Mutating a nanobody against a carrier domain-containing protein

The target is a carrier domain-containing protein from Rhodobacterales.

Target sequence: MTPDNRIAELKKQTAEMLEISESDLEKVNMSDITGYDSMGKINVSLIIEELFEYEIDFDTLDSAEKFSDICNIIVAKG

Starting nanobody, numbered sequentially along the chain: QVQLQESGGGLVQAGGSLRLSCAASGRSISRYALGWFRQAPGKEREFVATIFRRPLTTYYTDSVKGRFTISRDNAKNTVYLQMNSLKPDDTAVYYCAAMRFILLRDKPGRIEVYWGQGTQVTVSS

Predicted starting complex, target first:
């Protein structure tokens, strides 16, 4: 899976897991998503690990305001 | 199939320590993130700690940071929770979990979770 395809897949799987649309996932602050609690963050981290073989640090994950910030962190790692 | 069995629970005085173990069988835990959760009487099960597989990132709920340490030994197929400076509020049944995300080709992916049966931890004042 190419890097662009992995980012698209992350968005798709994250939106489904958080039970919101991909459009809303791109627009909203992560802190405003009801399902993005401790368990939601664990689940997002599991998706990231599977797609990118990358273990995102939870303090870093918590600092991300937007979903695009999470994506930028993953890209900067690579 | 992963089967999980917790051990190491018991009664301890406040300020004391316990080490929980969770032995896995059926499959290697090396492909799983591992976690500890707990459930106090009359409350919902809550997250305690998670350890990921590579390079082994850990995460803790705020109330246990600095007191609890999660670790894993893939060769022994076991996850541990070292609990120090225990408080009465830590009284609960503690469950271990093995978790992974499964990406499916033509279907939405899913989180696969296996749970242990739990071990009682009781902290007296």
């Amino acid at each position: 899976m190419t890097p662009d395809n992995r980012i698209a897949e992350l968005k798709k799987q994250t939106a489904e897991m958080l039970e919101i649309s991909e459009s809303d996932l791109e627009k909203v602050n992560m802190s405003d998503i009801t399902g993005y609690d401790s368990m939601g963050k664990i689940n997002v981290s599991l998706i990231i690990e599977e797609l990118f073989e990358y273990e995102i640090d939870f303090d870093t994950l918590d600092s991300a305001e937007k979903f695009s910030d999470i994506c930028n962190i993953i890209v900067a790692k690579g | 199939q992963v089967q999980l069995q917790e051990s190491g629970g018991g009664l301890v005085q406040a300020g004391g320590s316990l080490r929980l173990s969770c032995a896995a069988s059926g499959r290697s835990i090396s492909r799983y993130a591992l976690g500890w959760f707990r459930q106090a009487p009359g409350k919902e099960r809550e997250f305690v700690a998670t350890i990921f597989r590579r390079p082994l990132t850990t995460y803790y709920t705020d109330s246990v940071k600095g007191r609890f340490t999660i670790s894993r030994d893939n060769a022994k197929n076991t996850v541990y929770l070292q609990m120090n400076s225990l408080k009465p509020d830590d009284t609960a049944v503690y469950y271990c979990a093995a978790m992974r995300f499964i990406l499916l080709r033509d279907k939405p992916g899913r989180i696969e979770v296996y749970w242990g049966q739990g071990t009682q931890v009781t902290v007296s004042s």

Every structure and every effect of a mutation below is inferred from a computer model, and none is measured.

Step 1. Problem: The binder's Phe101, in CDR3, rests against target Gln13, Leu46, Ile47 and Glu50. Does Phe101→Leu reduce predicted affinity? Solution: Yes, drastically, so the starting design remains the current lead. The model no longer places the binder with confidence. Leucine is hydrophobic too, so this helical patch probably needs the size or flat face of the ring.

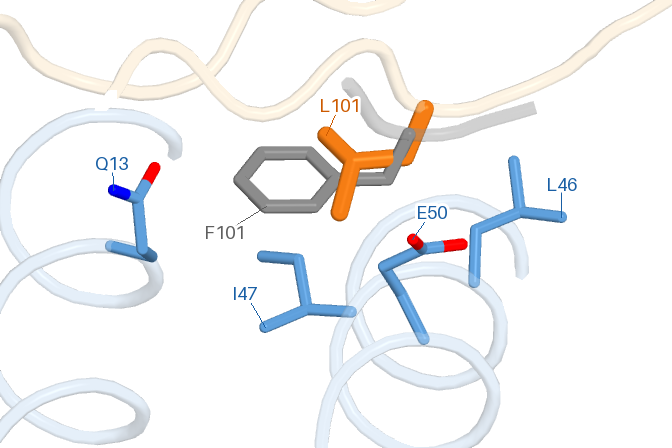
Phe101→Leu beside target Gln13, Leu46, Ile47 and Glu50, with the old side chain gray, the new one orange and target residues blue. These views use one predicted model apiece and draw its polar contacts as dashes; the text goes by what most predictions agree on, which may be fewer bonds.

Step 2. Problem: In CDR2, binder Arg54 makes a salt bridge with target Glu53 and a backbone hydrogen bond to Glu55; in CDR3, Arg100 only grazes target Leu46. Is the predicted effect of Arg54→His with Arg100→Leu enhancing, neutral or detrimental? Solution: Detrimental. His54 keeps the backbone bond but loses the salt bridge, and Leu100 stays peripheral. Removing two positive charges near an acidic surface may be the cost, though their shares cannot be separated.

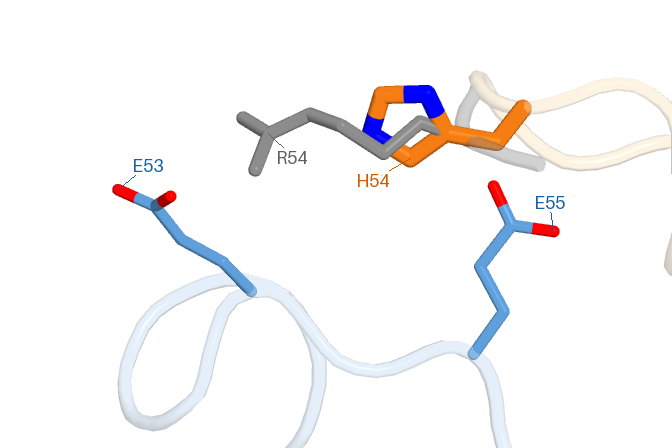
Arg54→His with target Glu53 and Glu55.

Step 3. Problem: Binder Tyr59, in CDR2, lies against target Phe58, while Leu104 in CDR3 has no lasting contact. Is the variant with Tyr59→Met and Leu104→Phe predicted to bind worse than the current lead? Solution: No, better, and both mutations are carried forward. Met59 reaches target Asp57 as well as Phe58, which the binder's framework Phe47 now also touches. Phe104 makes no steady contact, hinting that the flexible methionine is responsible, but this step alone cannot show it.

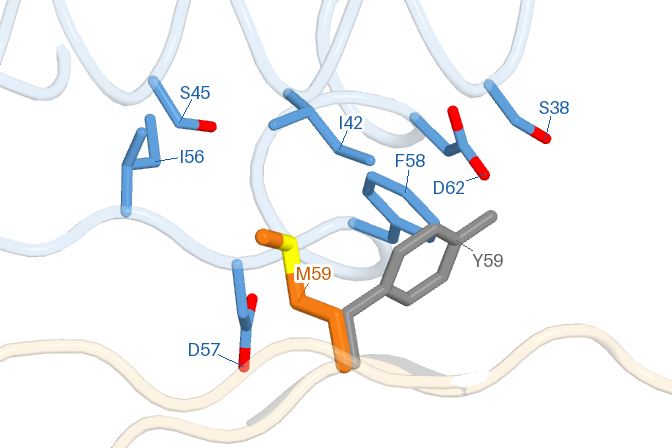
Tyr59→Met among target residues including Asp57 and Phe58.

Step 4. Problem: Binder Phe52, in CDR2, covers target Ser45, Leu46, Glu49 and Glu55, and Pro108 in CDR3 touches target Glu16. How should Phe52→Met with Pro108→Ser rank against the current lead in predicted binding? Solution: About level, and the lead stays. Met52 trades Glu49 for target Phe58, while Ser108 merely brushes Gln13. Other contacts both appear and vanish, so gains and losses may cancel.

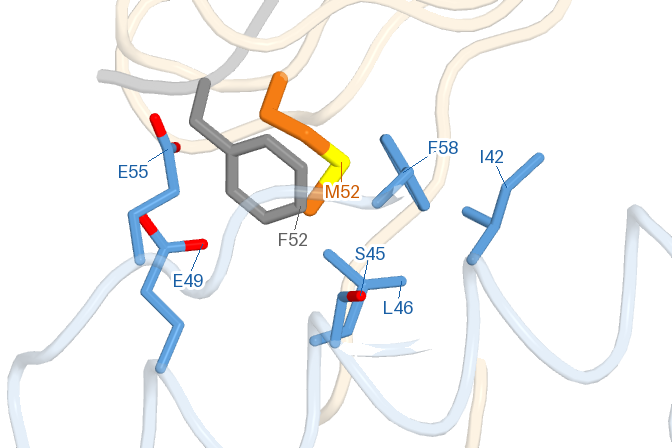
Phe52→Met with target Ile42, Ser45, Leu46, Glu49, Glu55 and Phe58.

Step 5. Problem: Binder Phe52 has those same partners, and Leu103 in CDR3 leans on target Glu9 and Gln13. Would Phe52→Met with Leu103→Gly improve the binder? Solution: Probably not; the prediction is worse. Met52 sits much as in step 4, but Gly103 has no side chain to cover the target helix. Since Met52 was tolerated in that pairing, the missing leucine is the likelier cause.

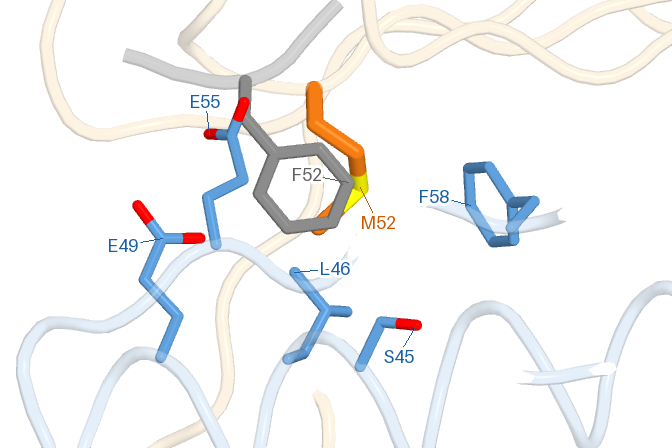
Phe52→Met with target Ser45, Leu46, Glu49, Glu55 and Phe58.

Step 6. Problem: In the current lead, binder Arg54 touches target Glu55 and makes a backbone hydrogen bond to it; Gly109 in CDR3 makes one to target Gln13. Does Arg54→Asn with Gly109→Ser reduce predicted affinity? Solution: No, it stays about the same, and neither is kept. Asn54 preserves the backbone bond, which needs no particular side chain. Ser109 loses its bond and several packing contacts disappear, so the contacts do not explain the tie.

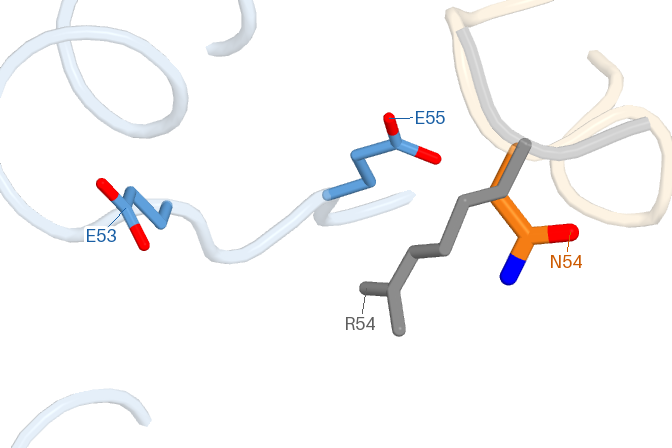
Arg54→Asn with target Glu53 and Glu55.

Step 7. Problem: Binder Phe52 still spans target Ser45, Leu46, Glu49 and Glu55, while nearby Leu56 has no stable partner. How would you classify the predicted effect of Phe52→Met with Leu56→Gly? Solution: Enhancing, and this becomes the current lead. Met52 retains all those partners, and Gly56 makes a backbone hydrogen bond to Glu55. Glycine may let the loop settle more easily, but neither mutation is tested alone.

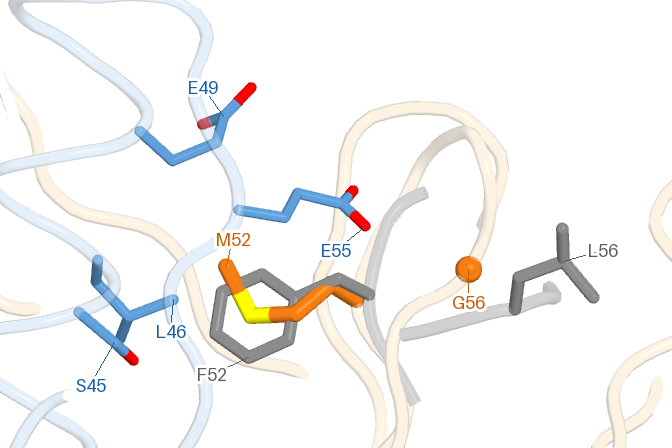
Phe52→Met and Leu56→Gly with target Ser45, Leu46, Glu49 and Glu55.

Step 8. Problem: Binder Thr50, in CDR2, just reaches target Ile42, and Leu103 covers target Glu9 and Gln13. Is the variant with Thr50→Gln and Leu103→Asn expected to bind worse than the current lead? Solution: Yes, worse. Gln50 presses on Ile42 and Asn103 hydrogen-bonds to Gln13, but the leucine's packing is gone, as is binder Phe47's contact with target Ser38. An exposed hydrogen bond competes with water and may not repay lost packing, though Gln50 could also be responsible.

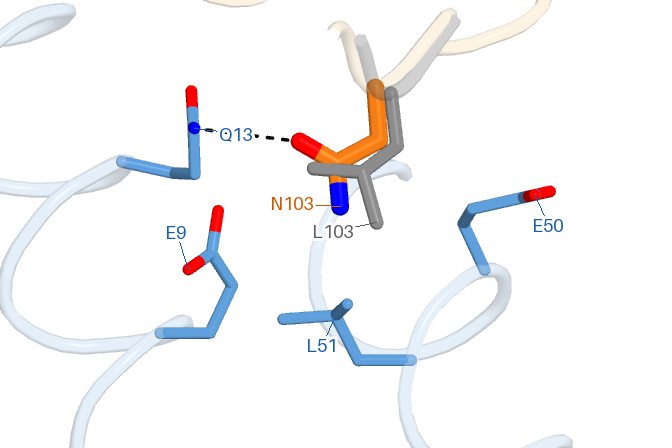
Leu103→Asn with target Glu9, Gln13, Glu50 and Leu51.

Step 9. Problem: Binder Gly56 bonds through its backbone to target Glu55, and Leu103 rests on target Glu9 and Gln13. Where should Gly56→Lys with Leu103→Phe rank in predicted binding? Solution: Below the current lead. Despite its positive charge, Lys56 finds no steady partner, and binder Thr57 loses its backbone bond to Glu55. Phe103 touches target Met1 and Glu9 but leaves Gln13. Either disturbance could account for the drop.

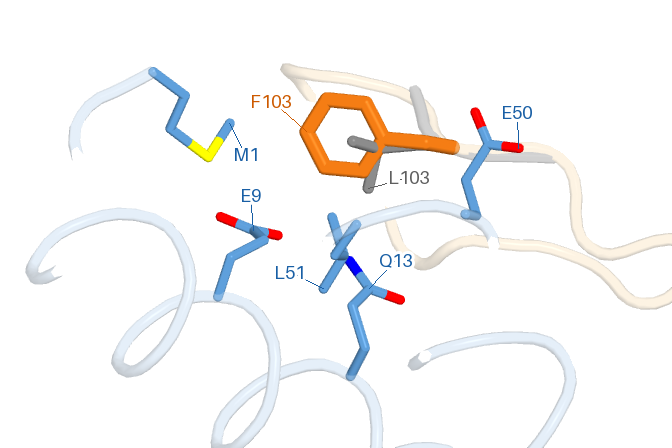
Leu103→Phe with target Met1, Glu9, Gln13, Glu50 and Leu51.

Step 10. Problem: Binder Pro55, in CDR2, sits against target Glu55. Would Pro55→Ala make the binder better? Solution: Probably, yes; it is predicted to bind better and becomes the current lead. Ala55 forms a backbone hydrogen bond to Glu55, and neighboring Arg54 gains a salt bridge with target Glu49 and packing against Glu53. Proline lacks a backbone NH, so alanine plausibly supplies a missing donor while relaxing the loop.

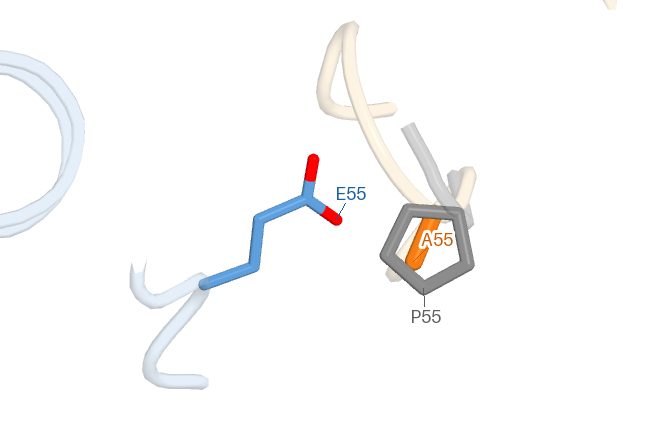
Pro55→Ala with target Glu55.

Step 11. Problem: Binder Thr58, in CDR2, has only a glancing contact with target Asp57. Does Thr58→Met lower predicted affinity? Solution: No, it leaves it about as is, and the lead stands. Met58 has no consistent partner, suggesting that this side chain contributes little to the interface.

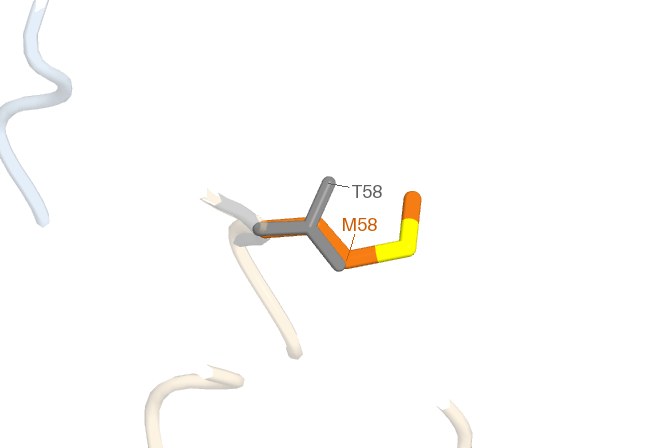
Thr58→Met, with no target residue close enough to be drawn.

Step 12. Problem: Binder Ala55 and Thr57 both make backbone hydrogen bonds to target Glu55, and Thr57 adds a side-chain bond. Is Ala55→His with Thr57→Asp predicted to be enhancing, neutral or detrimental? Solution: Detrimental. Both backbone bonds survive, and the new aspartate reaches target Asp57 and Phe58. However, the threonine's side-chain bond is lost, along with binder Arg53's backbone bond to Glu55. A carboxylate among acidic residues is a likely liability, although His55 may contribute.

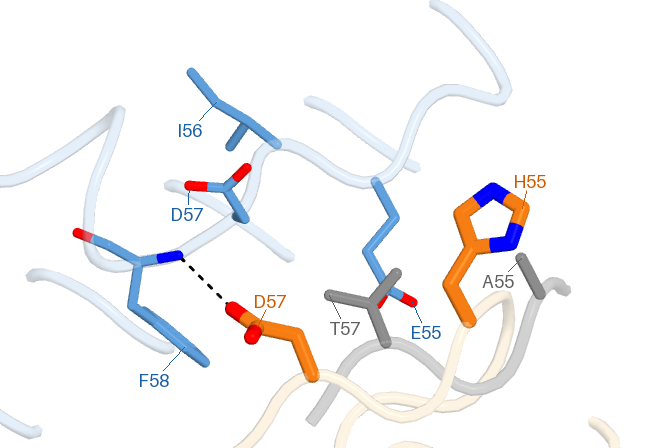
Thr57→Asp and Ala55→His with target Glu55, Ile56, Asp57 and Phe58.

Step 13. Problem: Binder Met59 touches target Asp57 and Phe58, while Lys107 in CDR3 has no regular contact. Is the variant with Met59→Tyr and Lys107→Gly a worse predicted binder than the current lead? Solution: Yes, it is worse. Tyr59 keeps only Phe58, and Gly107 hardly reaches target Gln13. The tyrosine may fit less well, but the lost positive charge could matter too.

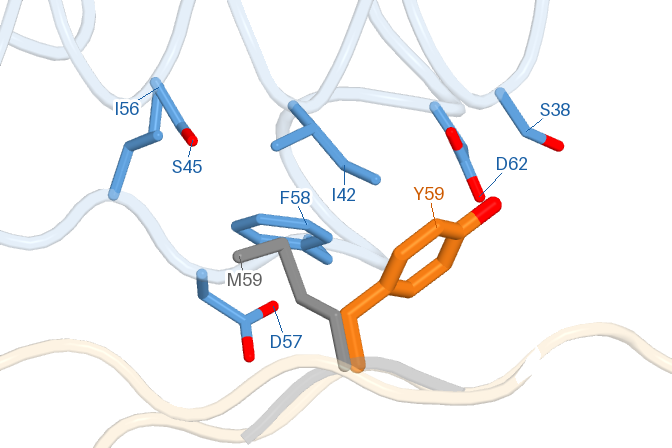
Met59→Tyr among target residues including Ile42, Asp57 and Phe58.

Step 14. Problem: With binder Met59 again on target Asp57 and Phe58, how should Met59→Tyr alone rank in predicted binding? Solution: Below the current lead. Tyr59 gains a hydrogen bond to target Asp62 but leaves Asp57, and binder Phe47 loses target Phe58. This isolates a preference for methionine over tyrosine and supports our reading of step 3. The rigid ring may hinder packing around Phe58.

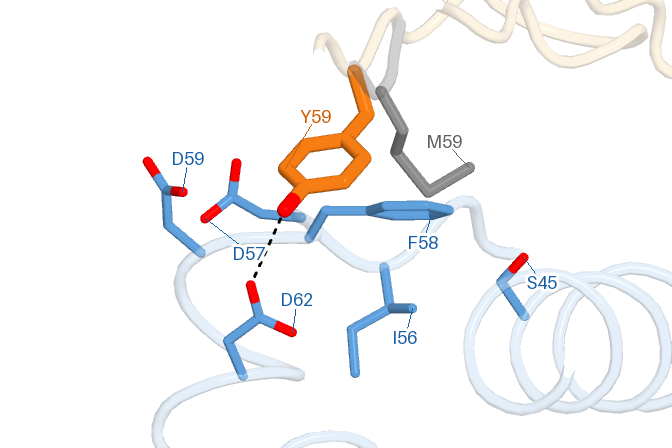
Met59→Tyr among target residues including Asp57, Phe58 and Asp62.

Step 15. Problem: Binder Arg53, in CDR2, makes a salt bridge with target Glu49 and a backbone bond to Glu55; Phe101 covers target Gln13, Leu46, Ile47 and Glu50. Would Arg53→Leu with Phe101→Ser improve the binder? Solution: Probably not; the prediction is far worse. Leu53 scarcely meets Glu55, and Ser101 retains only Leu46 and Ile47. A new salt bridge from binder Arg100 to Glu50 does not rescue it. Given step 1, losing the ring may be enough, so the cost of removing Arg53 is unknown.

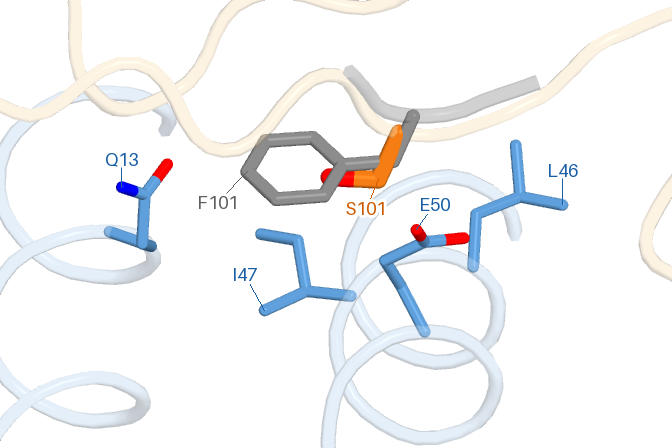
Phe101→Ser with target Gln13, Leu46, Ile47 and Glu50.

Step 16. Problem: Binder Gly56 makes its backbone bond to target Glu55, and Met59 contacts target Asp57 and Phe58. Does Gly56→Tyr with Met59→Ala weaken predicted binding? Solution: No, it is about unchanged, and the lead is retained. Tyr56 keeps the bond, so glycine is not essential to it. Ala59 touches only Phe58, while binder Thr50 meets target Ile42. Unless the mutations offset each other, avoiding tyrosine at 59 may matter more than reaching Asp57.

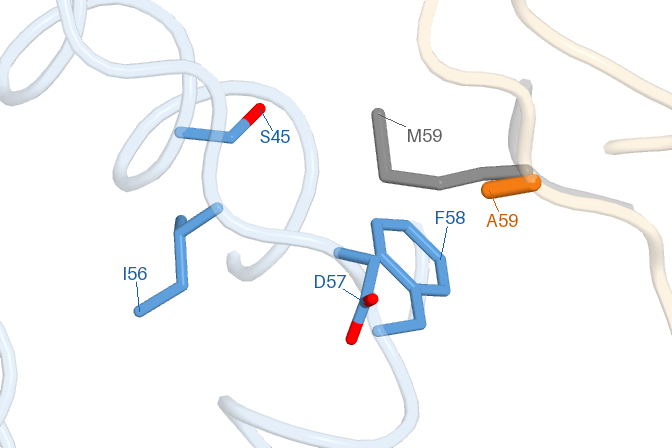
Met59→Ala with target Ser45, Ile56, Asp57 and Phe58.

Step 17. Problem: Binder Ala33, in CDR1, lightly touches target Leu46. How would you classify the predicted effect of Ala33→Lys? Solution: Strongly detrimental. Lys33 contacts target Ile42 and Leu46 and hydrogen-bonds to Ser45, but binder Met52 loses Ser45 and Leu46, and Phe47 loses Ser38. The long, charged side chain probably crowds a largely hydrophobic spot and displaces better packing.

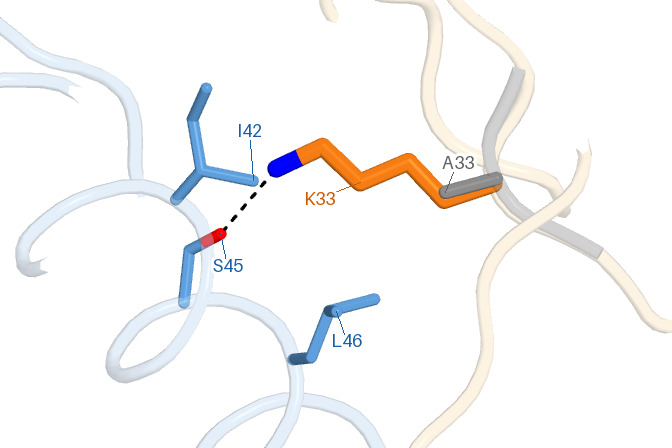
Ala33→Lys with target Ile42, Ser45 and Leu46.

The best design is the lead from step 10, carrying Phe52→Met, Pro55→Ala, Leu56→Gly, Tyr59→Met and Leu104→Phe. It is predicted to bind far better than the start, with a confidently modelled interface.

Final sequence: QVQLQESGGGLVQAGGSLRLSCAASGRSISRYALGWFRQAPGKEREFVATIMRRAGTTMYTDSVKGRFTISRDNAKNTVYLQMNSLKPDDTAVYYCAAMRFILFRDKPGRIEVYWGQGTQVTVSS

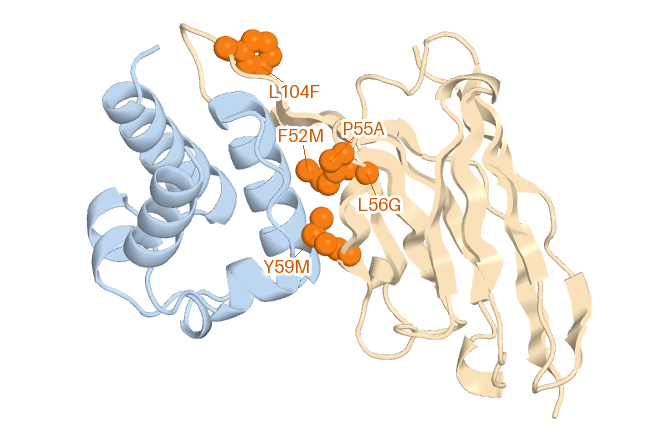
The whole final complex, with the target pale blue, the binder pale orange and side chains that differ from the start as orange spheres.

What does this target want? On its helices, the predictions favor hydrophobic cover: binder Phe101 over target Leu46 and Ile47 above all, and probably Leu103 against Glu9 and Gln13. Binder Met52 and Ile111 also cover Leu46, while framework Phe37 and Phe47 meet target Met39 and Ile42, respectively. Beside target Phe58, methionine is preferred to tyrosine at binder position 59.

Along the acidic edge, the predictions favor a CDR2 whose backbone, from 53 to 57, hydrogen-bonds to target Glu55, with alanine rather than proline at 55 and the Thr57 hydroxyl assisting. Binder Arg53 pairs with target Glu49, and Arg54 with Glu49 and Glu53, though neither arginine is tested alone. The predictions argue against shrinking Phe101, against a long, charged residue at binder position 33 and, less certainly, against replacing Leu103 or putting an acid at binder position 57.